# Refining a minibinder against a Legionella iron-trafficking protein

The target is the probable Fe(2+)-trafficking protein of Legionella pneumophila: MSRTVFCCKLKQEAEGLEKQPFPGELGKKVFNEVSKQAWNMWLSHQTMLINEYRLNLIEARAREFLKEEMQKYFFGEGSEKPSGYKEIK

The starting design is a helical minibinder of 93 residues: MSKKEKRRYYRYAFMNSLSFYLLNPDSEEGQYYLQQFLDQLNDSLKKIVLKARDKGLKLIKENPGEDKEKIAKRLFKKFFKENPKFADKIVNQ

In silico complex, binder last:
């Protein structure tokens, strides 16, 4: 069954995700505000971040970084990167 | 980004997410990162990854004293020998 959301990334109505992608407040917000297309764009972006920063998912800090980057990618505000990440750029 | 660079990224993403899952199979976080990788794949490629997941879980169960990271390395060496075009198929799907 297809559902429609107003996608905060695309700034238009688009096909939404079929289910909440992960638990918690951020997962609920993504389910309500992010389209399938924008989610796939994020997944591609996340893959590049993991490789660029050589993130190891076993490390909690890497997973925290990815959650922060996801928030920025879709919603644009609130979180700042740790200073070390800025210097890598 | 070149197709060669994309293949490298997908191989790393696969190993990274599955390794983390195998260390934490009952955790929501481990399941989440593996699911995120799976969500990028068509049904055929998903089946290949799920089969690798099941083989990894079996190896861990059969070798309870062995370092899980060593088990994962062995799993991935065999996986890429058996599926040499895996990353290329993701890029071209």
């Amino acid at each position: 069954m297809s559902r429609t959301v107003f996608c905060c990334k695309l700034k238009q109505e688009a096909e939404g995700l079929e289910k909440q992608p992960f638990p918690g407040e951020l997962g609920k917000k993504v389910f309500n505000e992010v389209s399938k297309q924008a989610w796939n764009m994020w997944l591609s972006h996340q893959t590049m971040l993991i490789n660029e920063y050589r993130l190891n998912l076993i490390e909690a800090r890497a997973r925290e970084f990815l959650k922060e980057e996801m928030q920025k990618y879709f919603f644009g505000e609130g979180s700042e990167k740790p200073s070390g990440y800025k210097e890598i750029k | 980004m070149s197709k060669k660079e994309k293949r490298r990224y997908y191989r790393y993403a696969f190993m990274n997410s599955l390794s983390f899952y195998l260390l934490n199979p009952d955790s929501e976080e481990g399941q989440y990162y593996l699911q995120q990788f799976l969500d990028q794949l068509n049904d055929s490629l998903k089946k290949i990854v799920l089969k690798a997941r099941d083989k990894g879980l079996k190896l861990i169960k059969e070798n309870p004293g062995e370092d899980k990271e060593k088990i994962a390395k062995r799993l991935f060496k065999k996986f890429f020998k058996e599926n040499p075009k895996f990353a290329d198929k993701i890029v071209n799907q």

The site spans a target helix bearing L43, Q46, T47, M48, I50 and N51, the loop from R54 to I58, and R63 on the following helix. Target P21, F22 and P23 form a nonpolar edge. The binder covers this surface with its first and second helices.

All structures and effects here come from computational predictions, and none is measured. Each variant is built on, and compared with, the best design so far, called the parent sequence.

## The surface around target L57 and R63

The predicted effect of F20W with Q36I on binding is detrimental. In the parent sequence, F20 on the first helix lies against target L57 and R63, while Q36 on the second touches target L43 and hydrogen-bonds to Q46. The variant has no reliable binding pose, so the cost cannot be assigned to either substitution.

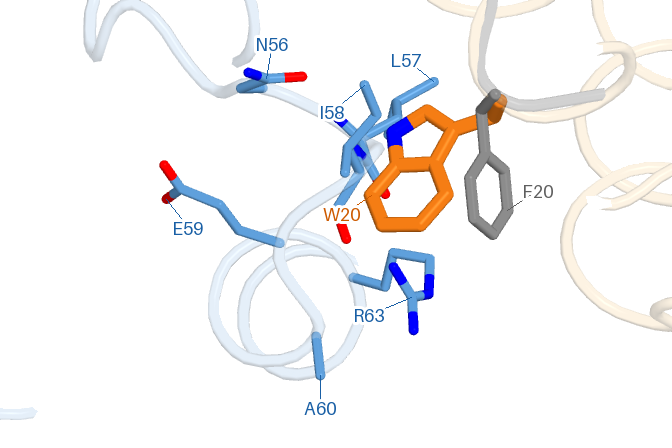
F20W is overlaid on the parent pose near target L57, I58 and R63, with the old side chain gray, the new one orange and target residues blue. Only one of the repeated predictions is pictured each time, with dashes for its possible hydrogen bonds; a bond that most other predictions lack is treated as absent in the text.

Relative to the parent sequence, N16Y makes the modelled interaction weaker. Binder N16 hydrogen-bonds to the backbone of target L55 and L57, whereas the tyrosine variant cannot be placed with confidence. A bulky ring may fit poorly so close to the loop.

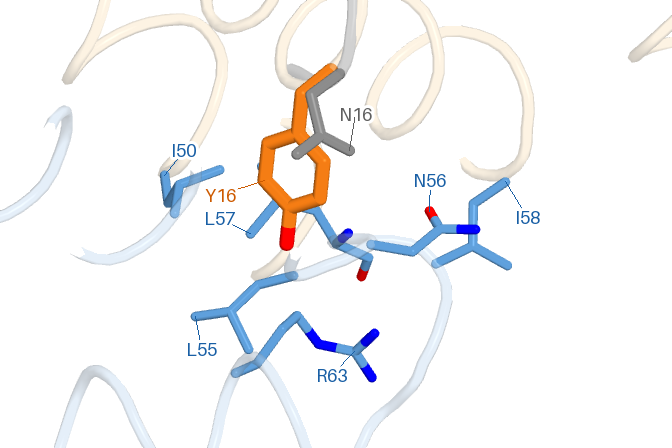
N16Y is overlaid on the parent pose beside target L55, N56 and L57.

The next variant combines E29M and Y33R, and is predicted to be a looser binder. Binder E29 forms a salt bridge with target R63, and binder Y33 rests on target L57 and R63. The new pose is uncertain, but removing an acid and adding a positive charge near an arginine plausibly works against binding.

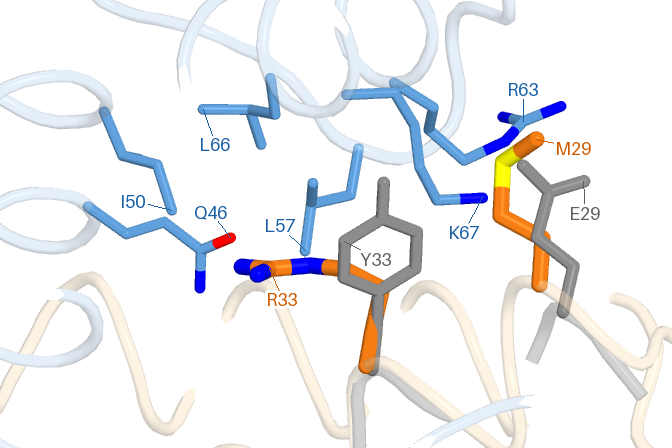
Y33R and E29M are overlaid on the parent pose near target L57, R63 and L66.

With E29R and Y32F, computed engagement of the target wanes. The pair reverses the charge facing target R63 and removes the hydroxyl from the ring covering target P21 and F22. Repulsion is a reasonable suspect, though no dependable pose emerges and neither substitution is tested alone.

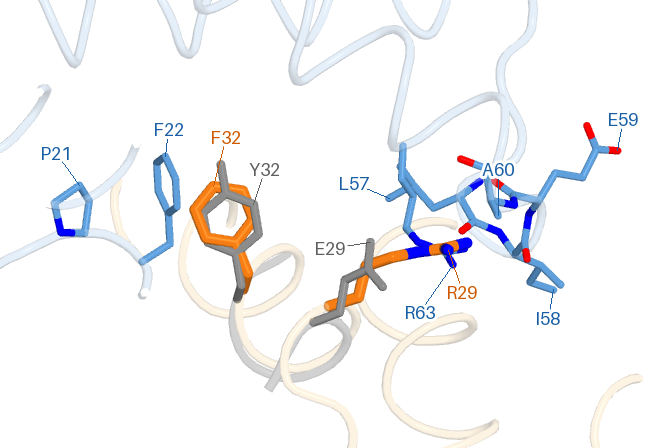
Y32F and E29R are overlaid on the parent pose near target P21, F22 and R63.

Calculations indicate that N16Q strongly favors complex formation. Glutamine keeps the packing and backbone hydrogen bond with target L57, while giving up the bond to target L55. Elsewhere, binder Y9 gains hydrogen bonds to target N51 and E52, and binder Y10 meets target T47. The longer amide may let the first helix settle more comfortably. N16Q enters the parent sequence.

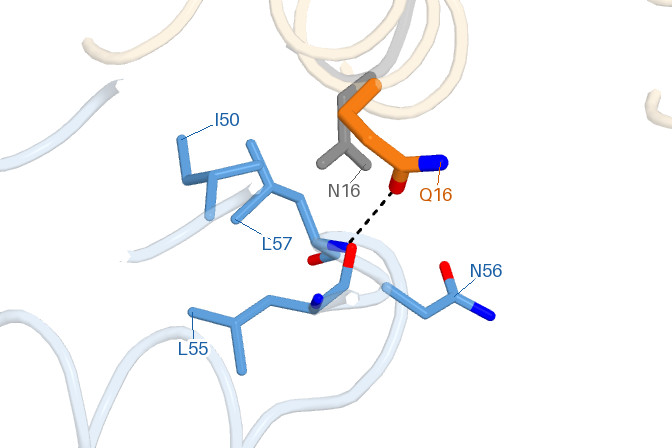
N16Q is shown with target I50, L55, N56 and L57.

## Along the binder's first helix

With Y12E and F20Q present, the binder's hold is expected to loosen sharply. Binder Y12 lies against target I50, N51 and R54 and hydrogen-bonds to the loop backbone, while binder F20 covers target L57, I58 and R63. Flexible polar side chains probably cannot replace those broad rings, and the variant finds no convincing pose.

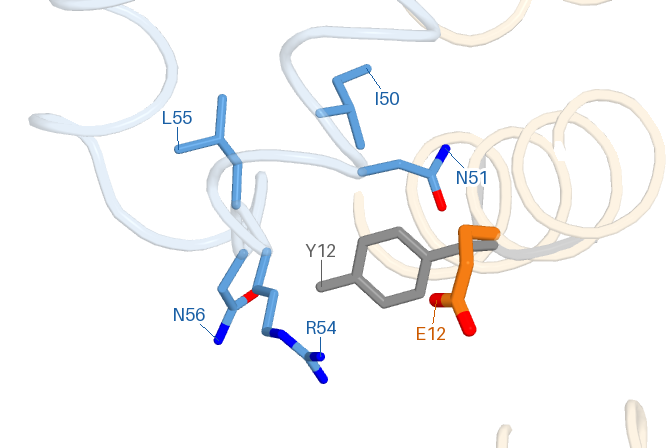
Y12E is overlaid on the parent pose near target I50, N51, R54 and L55.

The computed effect of Y9F is strongly detrimental. Phenylalanine preserves the contacts with target M48 and N51 but lacks the hydroxyl that bonds to target E52. This suggests that a ring at this position needs its polar tip to sit well.

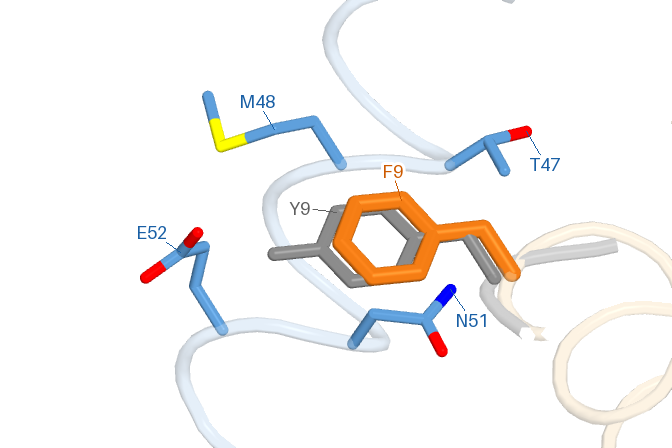
Y9F is shown with target M48, N51 and E52.

Compared with the parent sequence, F20D with Y33N makes the predicted interaction far weaker. Both original rings rest on target L57 and R63. The variant adopts a different pose, in which D20 has no lasting contact and N33 lies against target P23. Small polar groups seem ill suited to the patch the rings cover.

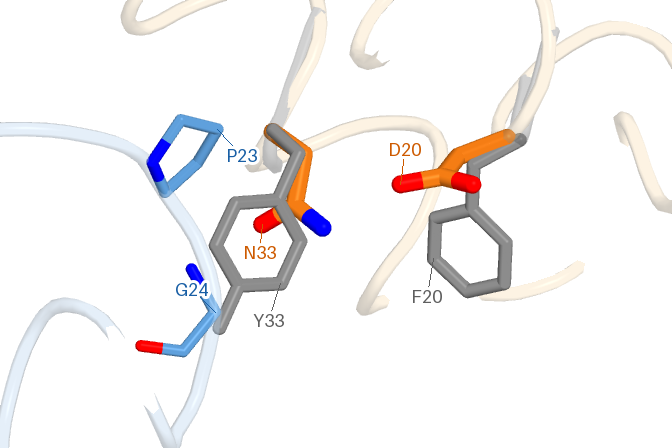
Y33N and F20D are shown near target P23 and G24, with the parent binder overlaid on the variant's pose.

Pairing Y9M with L23Q gives a binder predicted to be tighter. Binder M9 loses the hydrogen bonds to target N51 and E52 but fits against target T47 as well as M48 and N51. Binder Q23 still touches target I58, and binder Q16 now reaches target I50. Flexible packing by methionine may offset the lost bonds, although the gain belongs to the pair. Both substitutions are carried forward.

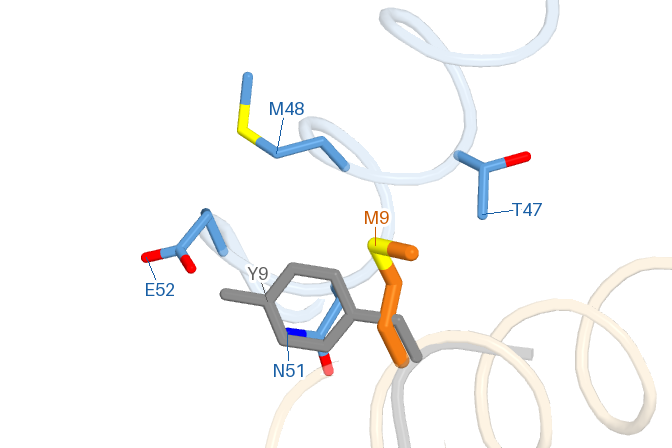
Y9M is shown with target T47, M48, N51 and E52.

Modelled engagement by the S17T variant stays about the same. Serine and threonine each only graze target L57, so the added methyl group appears to contribute little. The parent sequence keeps S17.

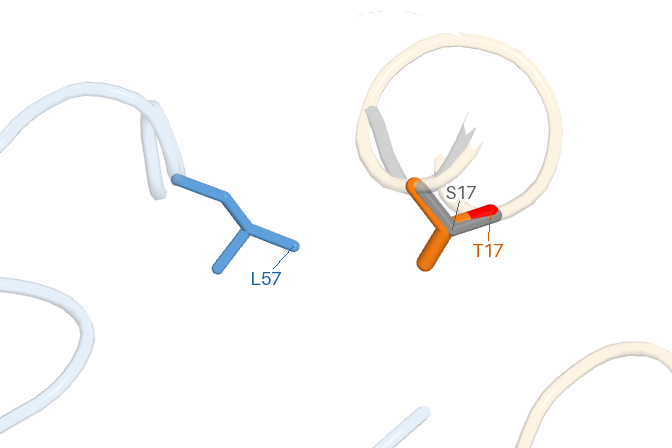
S17T is shown beside target L57.

Calculations find R8D roughly neutral toward complex formation. Binder R8 sits near the like-charged target R54, whereas aspartate just brushes target N51. Removing an apparent repulsion brings no clear benefit, and R8 stays.

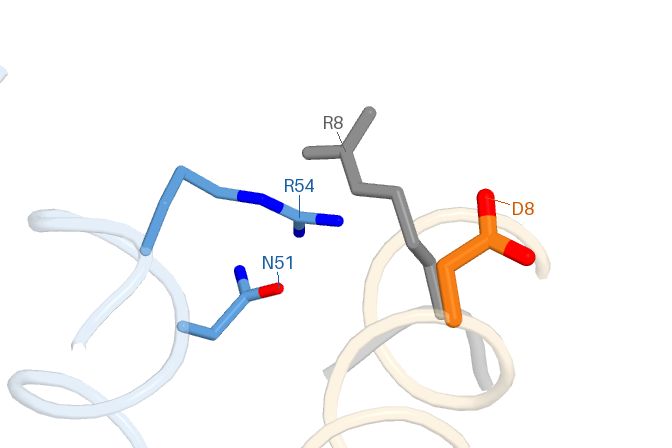
R8D is shown with target N51 and R54.

Given Y10N and Q23M, the binder's hold is predicted to loosen. Methionine maintains the contact with target I58, but asparagine hardly reaches target T47, where the tyrosine rests. Binder Y12 also loses its packing against target L55, and binder Q40 its hydrogen bond to target T47, so the cost may extend beyond the substituted positions.

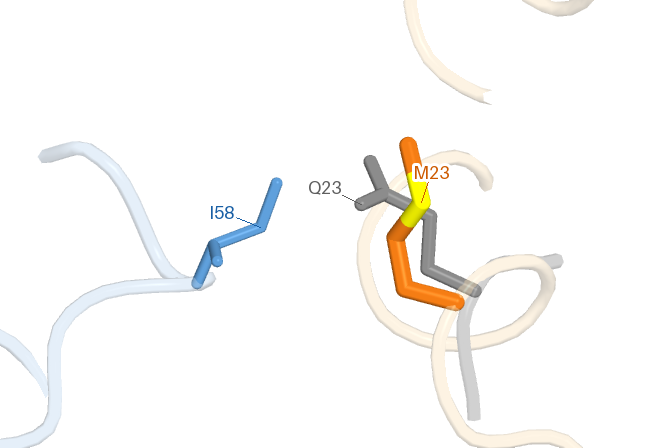
Q23M is shown beside target I58.

The modelled effect of M9Y with F20Y is unfavorable. Binder Y9 recovers its hydrogen bonds to target N51 and E52, and binder Y20 bonds to target R63. However, packing is lost between binder position 9 and target T47, binder Y12 and target L55, and binder Q16 and target I50. Added hydrogen bonds apparently need not outweigh a poorer fit.

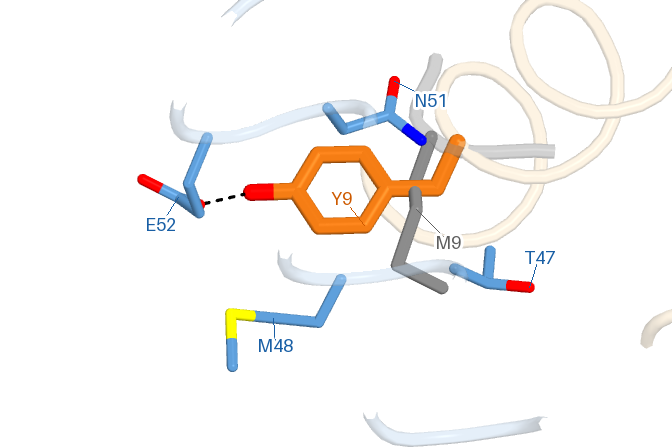
M9Y is shown with target T47, M48, N51 and E52.

Against the parent sequence, M9K with E29L makes the computed interaction much weaker. Lysine still meets target M48 and N51 but misses T47. Leucine touches target R63 but cannot form the salt bridge. Either loss could contribute.

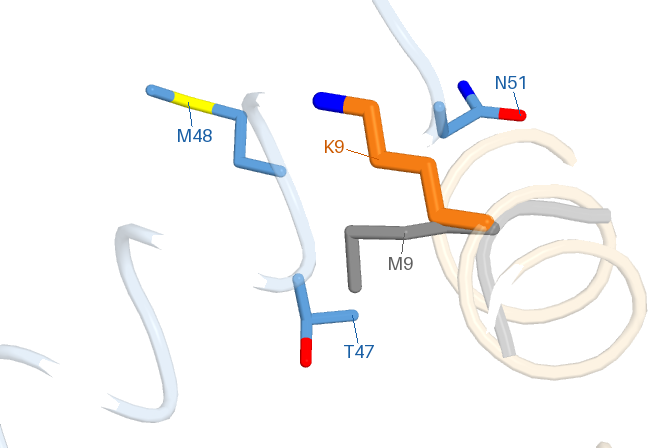
M9K is shown with target T47, M48 and N51.

## The rim and the surface beyond it

The variant carrying R8E and S44D is predicted to bind about as tightly as the parent sequence. Glutamate removes the positive charge near target R54 but only skims target N51. Binder position 44, on the third helix, makes no persistent contact in either form. Neither substitution is kept.

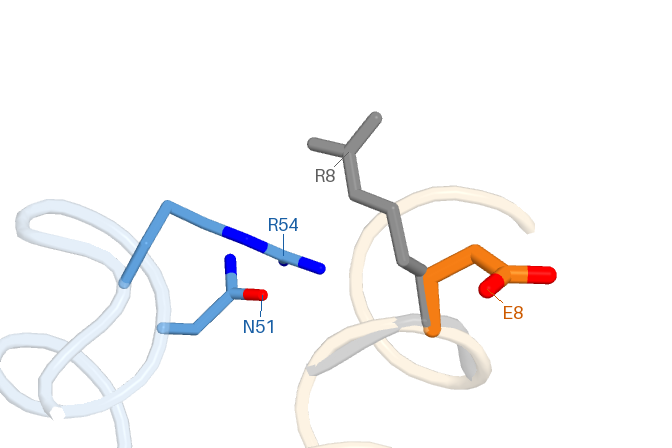
R8E is shown with target N51 and R54.

With K78E and K85H, expected engagement is essentially unchanged. These positions lie on the binder's fourth helix and in a loop, and neither engages the target steadily before or after. Both lysines stay.

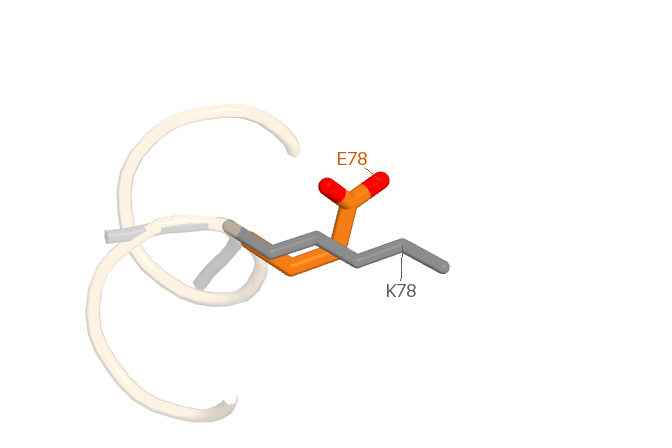
K78E is shown with no target residue close enough to draw.

## The binder's second helix

Calculations indicate that Q36N favors complex formation. Asparagine stays against target L43 but gives up the hydrogen bond to target Q46. Meanwhile, binder Y32 gains contact with target W39, and binder Y33 with target Q46. The shorter side chain may make room for these rings to approach. Q36N joins the parent sequence.

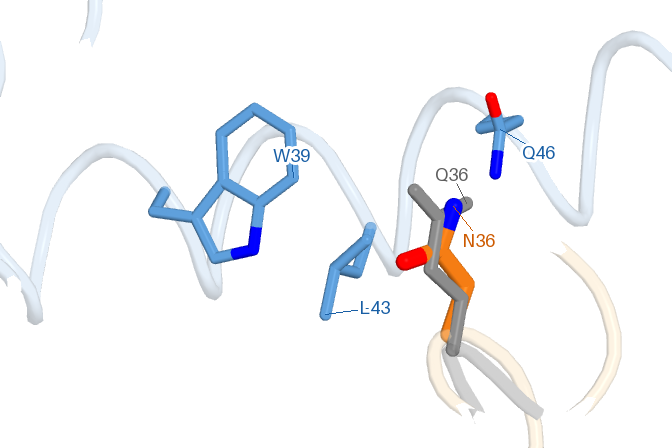
Q36N is shown with target W39, L43 and Q46.

When Y33H and Q40E are present, the predicted hold loosens greatly. Binder Y33 nestles among target Q46, L57, R63 and L66, while binder Q40 touches target L43 and hydrogen-bonds to T47. In the variant, the pose shifts and neither replacement keeps a stable contact. The smaller ring, the new charge or both may be responsible.

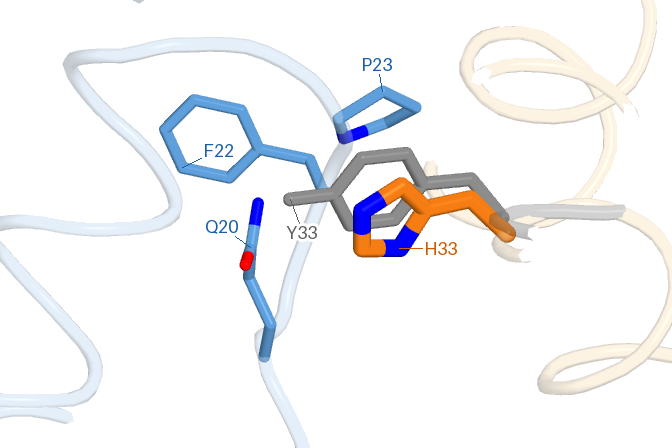
Y33H is shown near target Q20, F22 and P23, with the parent binder overlaid on the variant's pose.

## The interface as a whole

The best design carries Y9M, N16Q, L23Q and Q36N, and its predicted binding is far better than that of the start: MSKKEKRRMYRYAFMQSLSFYLQNPDSEEGQYYLQNFLDQLNDSLKKIVLKARDKGLKLIKENPGEDKEKIAKRLFKKFFKENPKFADKIVNQ

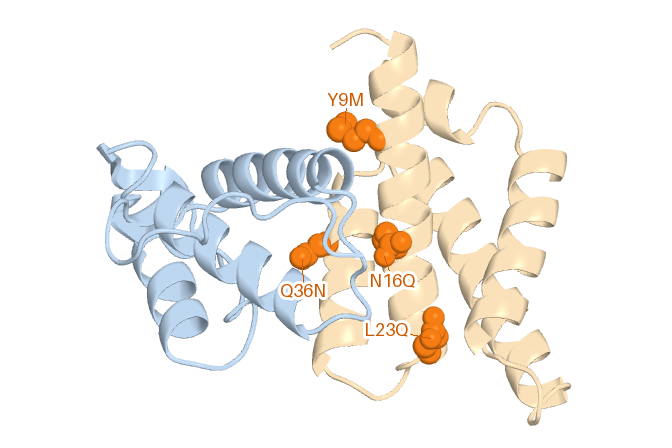
The final complex shows the target in pale blue and the binder in pale orange, with side chains that differ from the start as orange spheres.

On the binder's first helix, the predictions favor glutamine at position 16, hydrogen-bonded to the backbone of target L57 and flanked by the binder's Y12 and F20 rings. They favor methionine at position 9, over target T47, M48 and N51, in combination with glutamine at 23 beside target I58. Binder Y10 adds cover for target T47.

On the second helix, they favor an acid at position 29 facing target R63, tyrosines at 32 and 33 for broad packing, a short amide at 36 against target L43, and glutamine at 40 bonded to target T47. The evidence is cleanest for binder Q16 and N36, each tested alone, while most other preferences rest on paired substitutions.

The predictions argue against a bulky ring at binder position 16, phenylalanine at 9, losing the acid at 29, and trading interface rings for small polar or charged groups. The charge changes tried at the rim and away from the site make little difference.